Substitutions in a nanobody against Weissella XerC

Target, the tyrosine recombinase XerC from Weissella (possibly a single domain): MFDYIERFLDYLKVERQYSDDTQRAYKSDIYEFVQFLGETNDQDETVDLTAVTALDVRVFLSHLYERGDSTRTIARKVSSLRSFYEFLERNDAIDHNPFEGVQLKKRGNICHAIL

Starting nanobody: QVQLVESGGGLVQPGGSLRLSCAASGFFSRFSVMGWFRQDPGKEREFVAALLWNAGLTAYADSVKGRFTISRDNAKNTLYLQMNNPKPEDTAVYYCARQDDWERYSDPEEYDYWGQGTQVTVSS

A model of the two together, with the target as the first chain:
Amino acid sequence: MFDYIERFLDYLKVERQYSDDTQRAYKSDIYEFVQFLGETNDQDETVDLTAVTALDVRVFLSHLYERGDSTRTIARKVSSLRSFYEFLERNDAIDHNPFEGVQLKKRGNICHAIL
Amino acid sequence: QVQLVESGGGLVQPGGSLRLSCAASGFFSRFSVMGWFRQDPGKEREFVAALLWNAGLTAYADSVKGRFTISRDNAKNTLYLQMNNPKPEDTAVYYCARQDDWERYSDPEEYDYWGQGTQVTVSS
């Protein structure tokens, strides 16, 4: 899985020609998601990014909301992670993108996932 | 200053096992990667395995996948390489290495800190 993350970052650099700052933002967003999954999983298990479900995504987004992340920040992170999972799907690492169906519904200044 | 100290090298029989350790000093950042490399005399260093320290993500060279396992102990700041079913071609000096601003885990030029190396000899 570490290899797929590097391949994705190379894809952003070479194919999409994203700036270094944009690449770092994607790297940071993927790292944050991996860390969150590791903290909520059994300590004896490694994080498996290919086994992520829509429920895992919903819990992650609820975590970001509870932490006080803005609607814009949450939407940007969802976009980053959806892009990563699209790359995994295109490269046959997964069968289904768990971020594909994510929609963020705004209620005042509060964002939450509708899945 | 980051210091890396390998231990656990030695002679092992084919089909046996050996565990290498690398004690690291200092604090890890969120993009710190530790890796194992190996080198035969007169050859370039070869990537063996890497670990993104805080996230626990791992990668392996194809030649060792399924036989070697990289792991870490956060409490001891120690990286491990479990070498199961070693082959004579695994004979080399094994180096522990660290980079703190992850760019590429398999590229030795990206690693700023290196241990002294530990010899592993798989009897033929």
């Amino acid at each position: 899985m570490f290899d797929y993350i590097e391949r994705f970052l190379d894809y952003l650099k070479v194919e999409r020609q994203y700036s270094d700052d944009t690449q770092r933002a994607y790297k940071s967003d993927i790292y944050e998601f991996v860390q969150f999954l590791g903290e909520t999983n059994d300590q004896d298990e490694t994080v498996d990014l290919t086994a992520v479900t829509a429920l895992d995504v919903r819990v992650f987004l609820s975590h970001l909301y509870e932490r006080g992340d803005s609607t814009r920040t949450i939407a940007r992170k969802v976009s980053s992670l959806r892009s990563f999972y699209e790359f995994l799907e295109r490269n046959d690492a997964i069968d289904h993108n768990p971020f594909e169906g994510v929609q963020l519904k705004k209620r005042g200044n509060i964002c939450h996932a509708i899945l | 200053q980051v210091q890396l100290v390998e231990s656990g090298g030695g002679l092992v029989q084919p089909g046996g096992s050996l565990r290498l350790s690398c004690a690291a000093s200092g604090f890890f950042s969120r993009f710190s990667v530790m890796g194992w490399f190996r080198q035969d005399p007169g050859k370039e260093r070869e990537f063996v395995a890497a670990l993104l320290w805080n996230a626990g993500l791992t990668a392996y060279a194809d030649s060792v996948k399924g036989r070697f396992t990289i792991s870490r102990d956060n409490a001891k700041n120690t990286l491990y390489l479990q070498m199961n079913n070693p082959k004579p071609e695994d004979t080399a000096v094994y180096y522990c290495a660290r980079q703190d601003d992850w760019e590429r885990y398999s590229d030795p030029e990206e690693y700023d800190y290196w241990g002294q190396g530990t010899q592993v000899t798989v009897s033929s």

The site lies on helices near the target's N-terminus. The binder's CDR1 meets target Lys27, Ser28 and Tyr31, CDR2 covers target Phe2, Tyr31 and Val34, and CDR3 reaches from target Phe2 to the acidic Asp3, Glu6 and Asp10. Numbering runs sequentially along each chain and follows no antibody scheme. All structures and binding changes here are computed, not measured. Each design is built on and compared with the reference, the best design so far.

Changing binder Thr58 to Val is predicted to benefit binding. In CDR2, the threonine only grazes target Met1 and Phe2, whereas valine rests against target Thr46. Swapping a hydroxyl for a methyl probably gives this target loop a better nonpolar partner. The design becomes the reference.

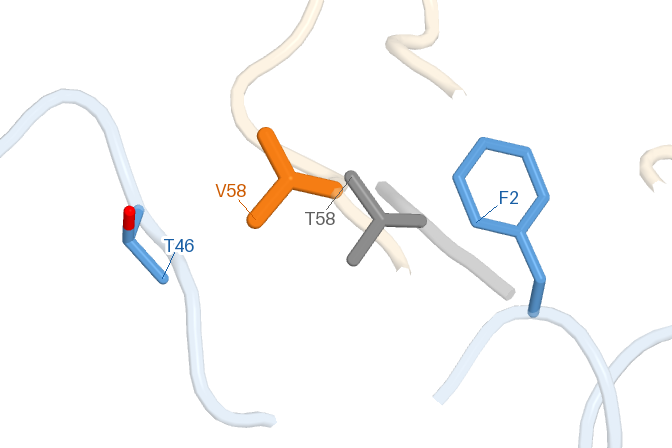
Thr58 to Val, with the old side chain in gray, the new one in orange, and target Phe2 and Thr46 in blue. Here and below, any dashes link polar atoms that lie close in one sampled model; the text counts only contacts that most of the models share.

If binder Asn54 were changed to Glu, binding would be expected to suffer. The backbone of this CDR2 asparagine hydrogen-bonds to target Tyr31 and Gln35, which glutamate hardly reaches. The backbone bond between binder Gly56 and target Val47 also disappears, suggesting that the longer, charged residue unsettles the loop. Asn54 stays.

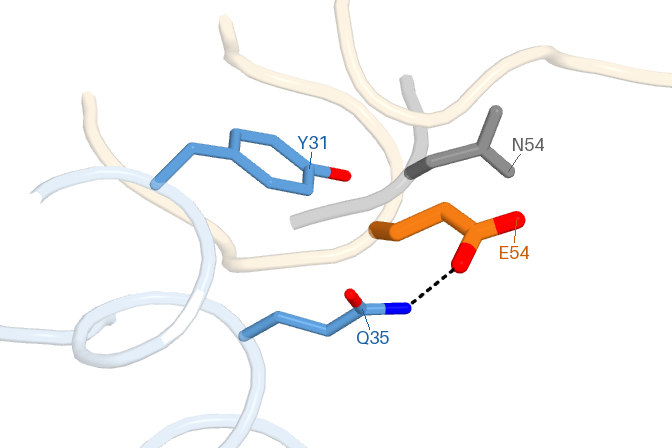
Asn54 to Glu, beside target Tyr31 and Gln35.

Compared with the reference, the binder carrying Tyr105 to Trp shows a large loss of predicted affinity. The CDR3 tyrosine lies against target Phe2, Asp3 and Glu6 and hydrogen-bonds to Asp3. Tryptophan keeps only the Phe2 contact and a backbone bond to Glu6, and binder Val33 parts from target Phe2. The larger ring, lacking a hydroxyl, seems poorly suited to this acidic edge.

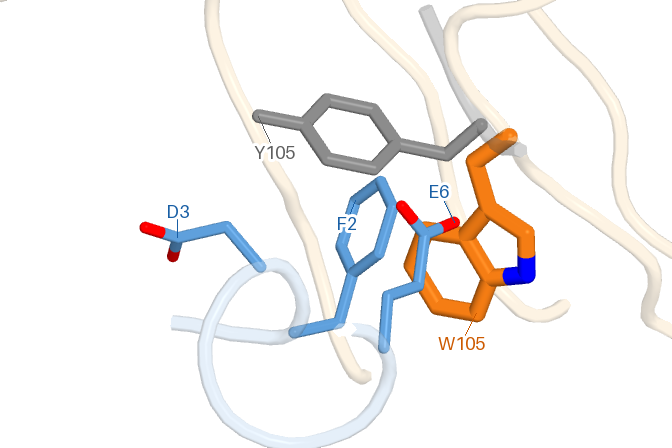
Tyr105 to Trp, with target Phe2, Asp3 and Glu6.

For binding, Leu57 to Tyr in CDR2 is computed to be detrimental. Leucine sits against target Met1, Phe2 and Val34. Tyrosine keeps these, adds target Ile5 and hydrogen-bonds to the backbone of target Val47. However, binder Ala55 loses target Val34 and Gln35, and binder Gly56 loses its bond to Val47. The ring may win its contacts by displacing its neighbours.

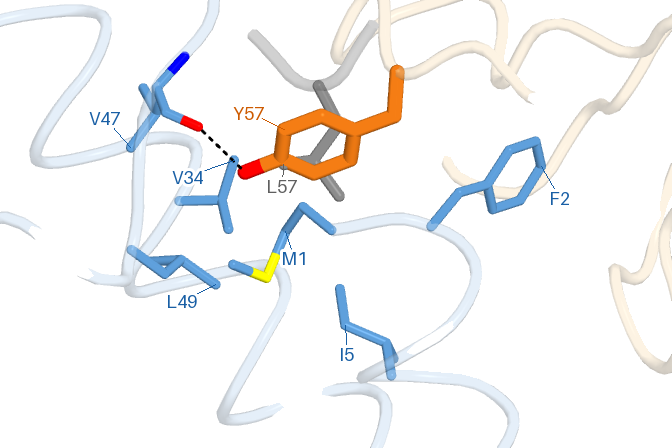
Leu57 to Tyr, among target Met1, Phe2, Ile5, Val34 and Val47.

With Phe31 to Asn in CDR1 and Glu103 to Ala in CDR3, binding is expected to be compromised. The binder's phenylalanine leans on target Lys27 and Tyr31; asparagine gives up Lys27 but hydrogen-bonds to target Tyr31 and Gln35. Binder position 103 makes little contact either way. The pose shifts, with CDR2 gaining contacts at target Thr46 and Val47 while binder Arg30 lets go of target Ser28 and Tyr31. The phenyl ring may help seat CDR1, though neither substitution is tested alone.

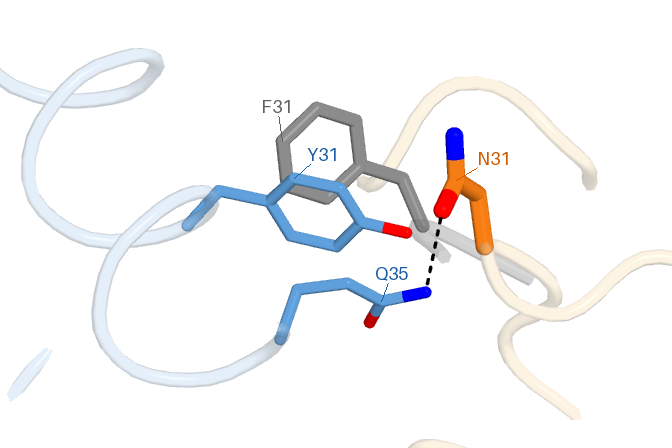
Phe31 to Asn near target Tyr31 and Gln35, with the old binder laid onto the new pose.

Against the reference, Leu51 to Val in CDR2 shows essentially no change in predicted affinity. Both side chains merely brush target Phe2. Binder Gly56 loses its bond to target Val47 and binder Leu57 loses target Val34, so neither contact appears indispensable. The reference keeps Leu51.

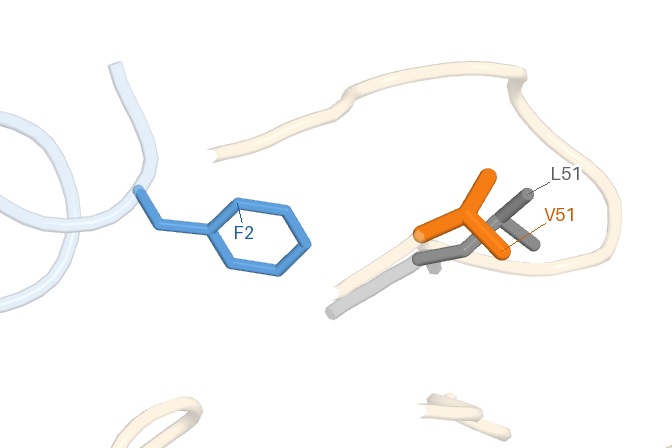
Leu51 to Val, near target Phe2.

Arg104 to Glu in CDR3 is predicted to be strongly detrimental. Arginine forms a salt bridge with target Asp10, while glutamate loses it and only skims target Glu6. The likely cause is the charge reversal, which removes an attraction and puts a carboxylate beside an acidic surface.

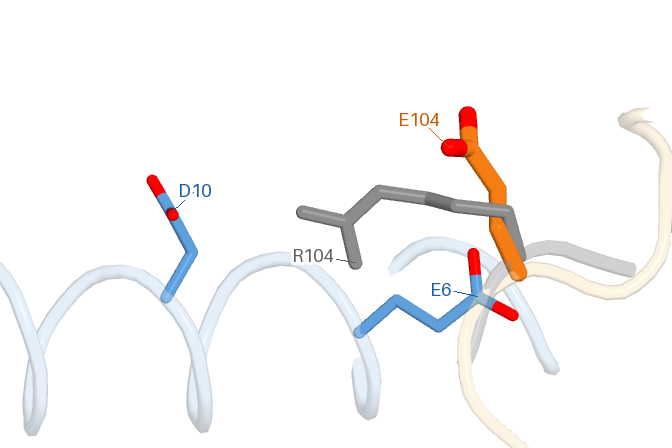
Arg104 to Glu, with target Glu6 and Asp10.

If the binder took both Arg30 to Glu and Tyr105 to Val, binding would be expected to fall sharply. In CDR1, Glu30 still hydrogen-bonds to target Ser28 and touches target Tyr31, but loses the backbone bond to the latter. Binder Val105 gives up target Asp3 and the packing against Glu6. Binder Val33 and Ala55 also lose contacts, although binder Phe31 gains target Ser28. The losses at 105 resemble those with tryptophan, but either substitution may contribute.

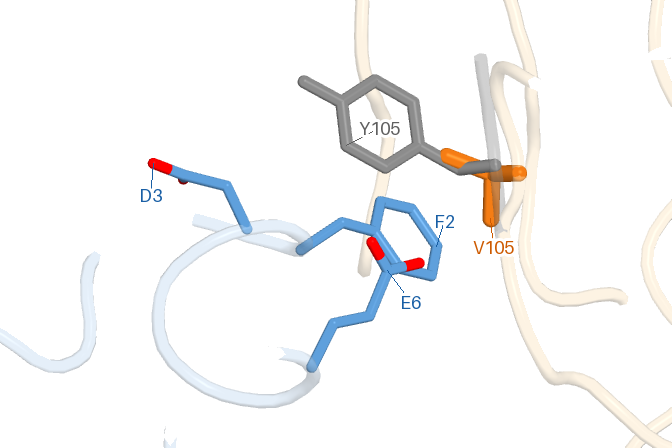
Tyr105 to Val, with target Phe2, Asp3 and Glu6.

Relative to the reference, the binder with Glu103 to Trp has about the same modelled affinity. The CDR3 glutamate scarcely meets target Glu6 and Lys27, whereas tryptophan spreads across target Leu9, Gln23, Arg24 and Lys27. The contacts do not explain why this added packing brings no gain. The substitution is not kept.

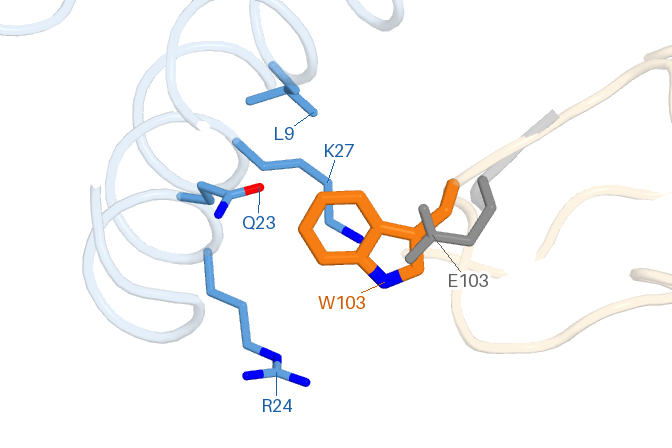
Glu103 to Trp, with target Leu9, Gln23, Arg24 and Lys27.

Together, Gly56 to Ala in CDR2 and Tyr105 to Thr in CDR3 are predicted to harm binding. Alanine preserves glycine's backbone bond to target Val47. Threonine holds target Phe2 and the backbone bond to Glu6, but loses Asp3 and the Glu6 packing. Its hydroxyl probably cannot reach as far as tyrosine's, though a cost from the alanine cannot be excluded.

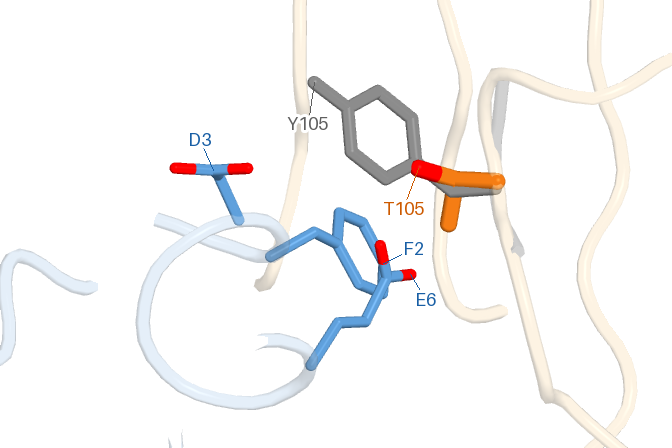
Tyr105 to Thr, with target Phe2, Asp3 and Glu6.

Were binder Arg30 changed to Val, binding would be expected to weaken. Valine retains the packing and backbone bond with target Tyr31, but cannot make arginine's hydrogen bond to target Ser28. This CDR1 position appears to benefit from a side chain that can reach a polar partner.

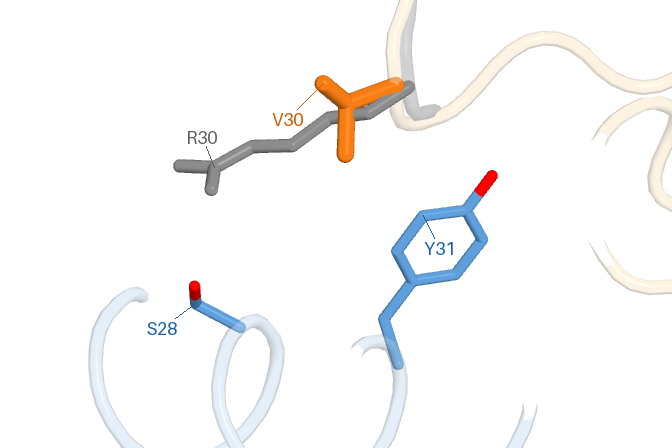
Arg30 to Val, beside target Ser28 and Tyr31.

Compared with the reference, Leu52 to Met in CDR2 leaves computed affinity about level. Both residues lie against target Phe2 and Tyr31, so one hydrophobic side chain apparently stands in for another of similar size. The reference still carries only Thr58 to Val.

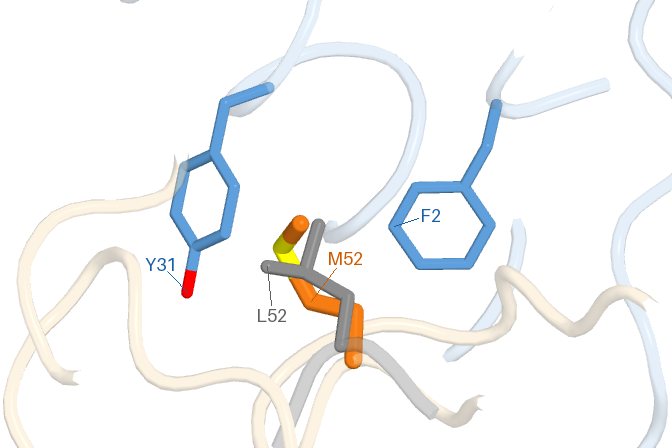
Leu52 to Met, with target Phe2 and Tyr31.

Arg30 to Asn in CDR1, combined with Leu52 to Ala in CDR2, is predicted to be beneficial. Asparagine keeps the contacts with target Tyr31 and trades the hydrogen bond to target Ser28 for one to Gln35. Alanine still touches target Phe2 but leaves Tyr31, which binder Trp102 now meets. Binder Ala55 loses target Val34 and Gln35. The new hydrogen bond, room for the tryptophan, or both could explain the gain. Both substitutions join Val58 in the new reference.

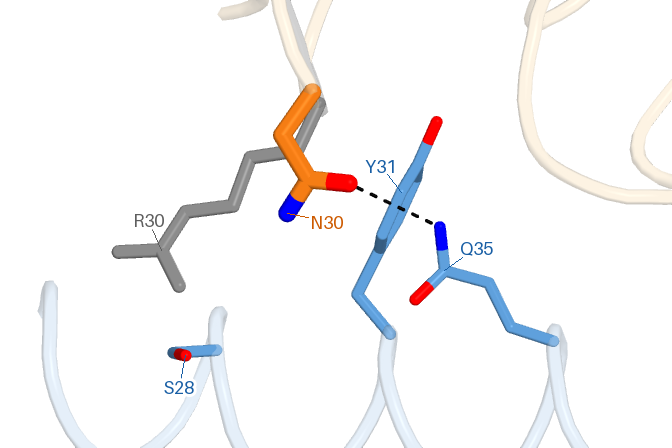
Arg30 to Asn, with target Ser28, Tyr31 and Gln35.

If Leu57 to Phe and Ala59 to Gly were made in CDR2, predicted binding would be severely compromised. In the reference, the leucine nestles among target Met1, Phe2, Ile5 and Val34, and the alanine lightly brushes Phe2. The variant cannot be placed reliably on the target, so its contacts are unknown. Crowding by the ring and added flexibility from glycine are both possible causes.

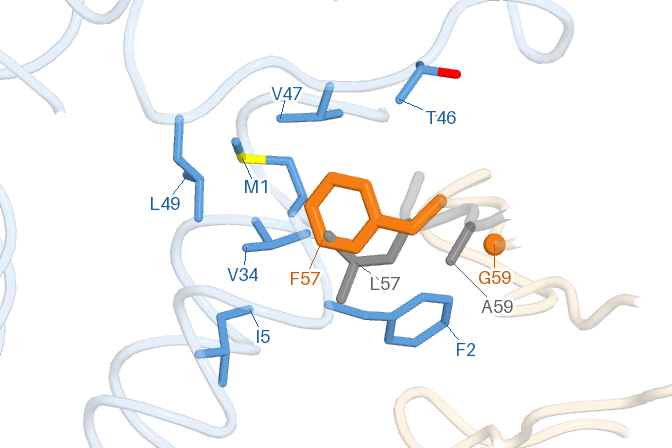
Leu57 to Phe and Ala59 to Gly, with target Met1, Phe2, Ile5, Val34 and nearby residues.

Against the reference, the binder carrying Asn54 to Ser shows a loss of predicted affinity. Both residues make a backbone hydrogen bond from CDR2 to target Gln35, so the contacts leave the loss unexplained. Asn54 stays.

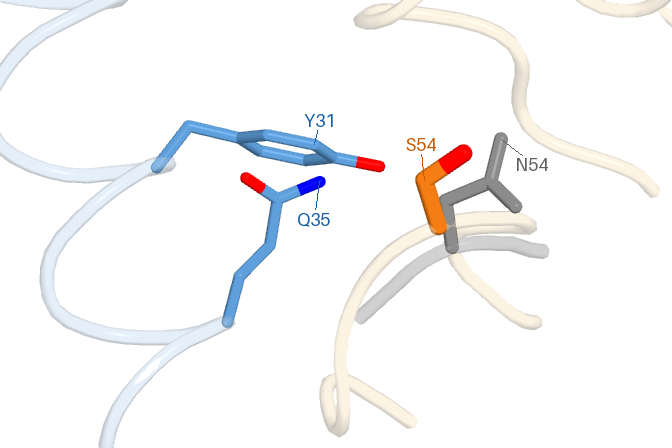
Asn54 to Ser, beside target Tyr31 and Gln35.

Changing binder Asn30 to Gly and Asn54 to Leu is computed to be detrimental. Glycine keeps the backbone bond to target Tyr31 but has no side chain to cover that ring or bond to target Gln35. Leucine also loses its position's backbone bond to Gln35. Binder Gly56 releases target Val47, while binder Phe31 and Ala55 gain target Arg24 and Val34, respectively. The lost bonds to Gln35 may matter, but the two effects cannot be separated.

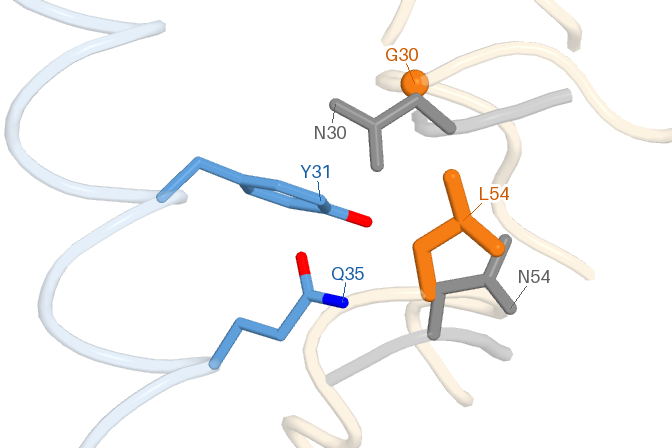
Asn30 to Gly and Asn54 to Leu, with target Tyr31 and Gln35.

The best design overall carries Arg30 to Asn, Leu52 to Ala and Thr58 to Val. Its predicted binding is far better than that of the start, with moderate confidence in the modelled interface.

Final sequence: QVQLVESGGGLVQPGGSLRLSCAASGFFSNFSVMGWFRQDPGKEREFVAALAWNAGLVAYADSVKGRFTISRDNAKNTLYLQMNNPKPEDTAVYYCARQDDWERYSDPEEYDYWGQGTQVTVSS

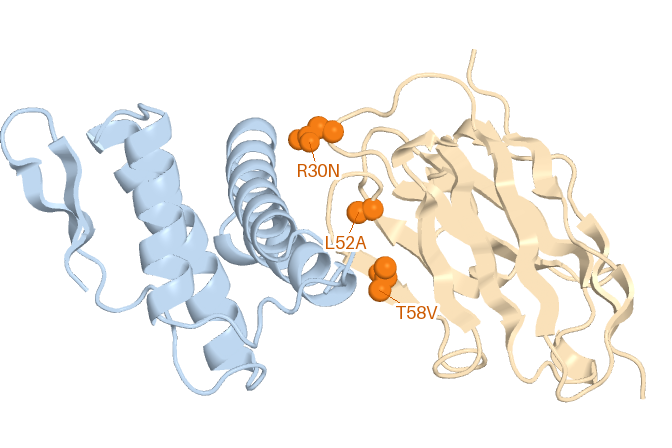
The final complex, with the target pale blue, the binder pale orange and the substituted side chains as orange spheres.

The predictions favor a binder that covers target Phe2 and Tyr31 with well-fitted nonpolar groups and complements the surrounding charges. In CDR3, Trp102 spans both target rings, Tyr105 combines packing with a hydrogen bond to target Asp3, and the positive Arg104 pairs with target Glu6 and Asp10. Binder Asp101 forms salt bridges with target Arg24 and Lys27, as does framework Arg72 with target Asp44, though these two and Trp102 are untested by substitution. In CDR1 and CDR2, the favored set is a hydrogen-bonding Asn30 together with a small Ala52, an aromatic Phe31, Asn54, and aliphatic Leu57 and Val58.

The predictions disfavor a negative charge at binder position 104 and valine at 30, and every design that replaces Tyr105 or Asn54, or puts an aromatic ring at 57, fares worse. Binder positions 51 and 103 tolerate valine and tryptophan, respectively, without gain. Extra contacts alone do not ensure better predicted binding, especially when neighbouring residues lose theirs.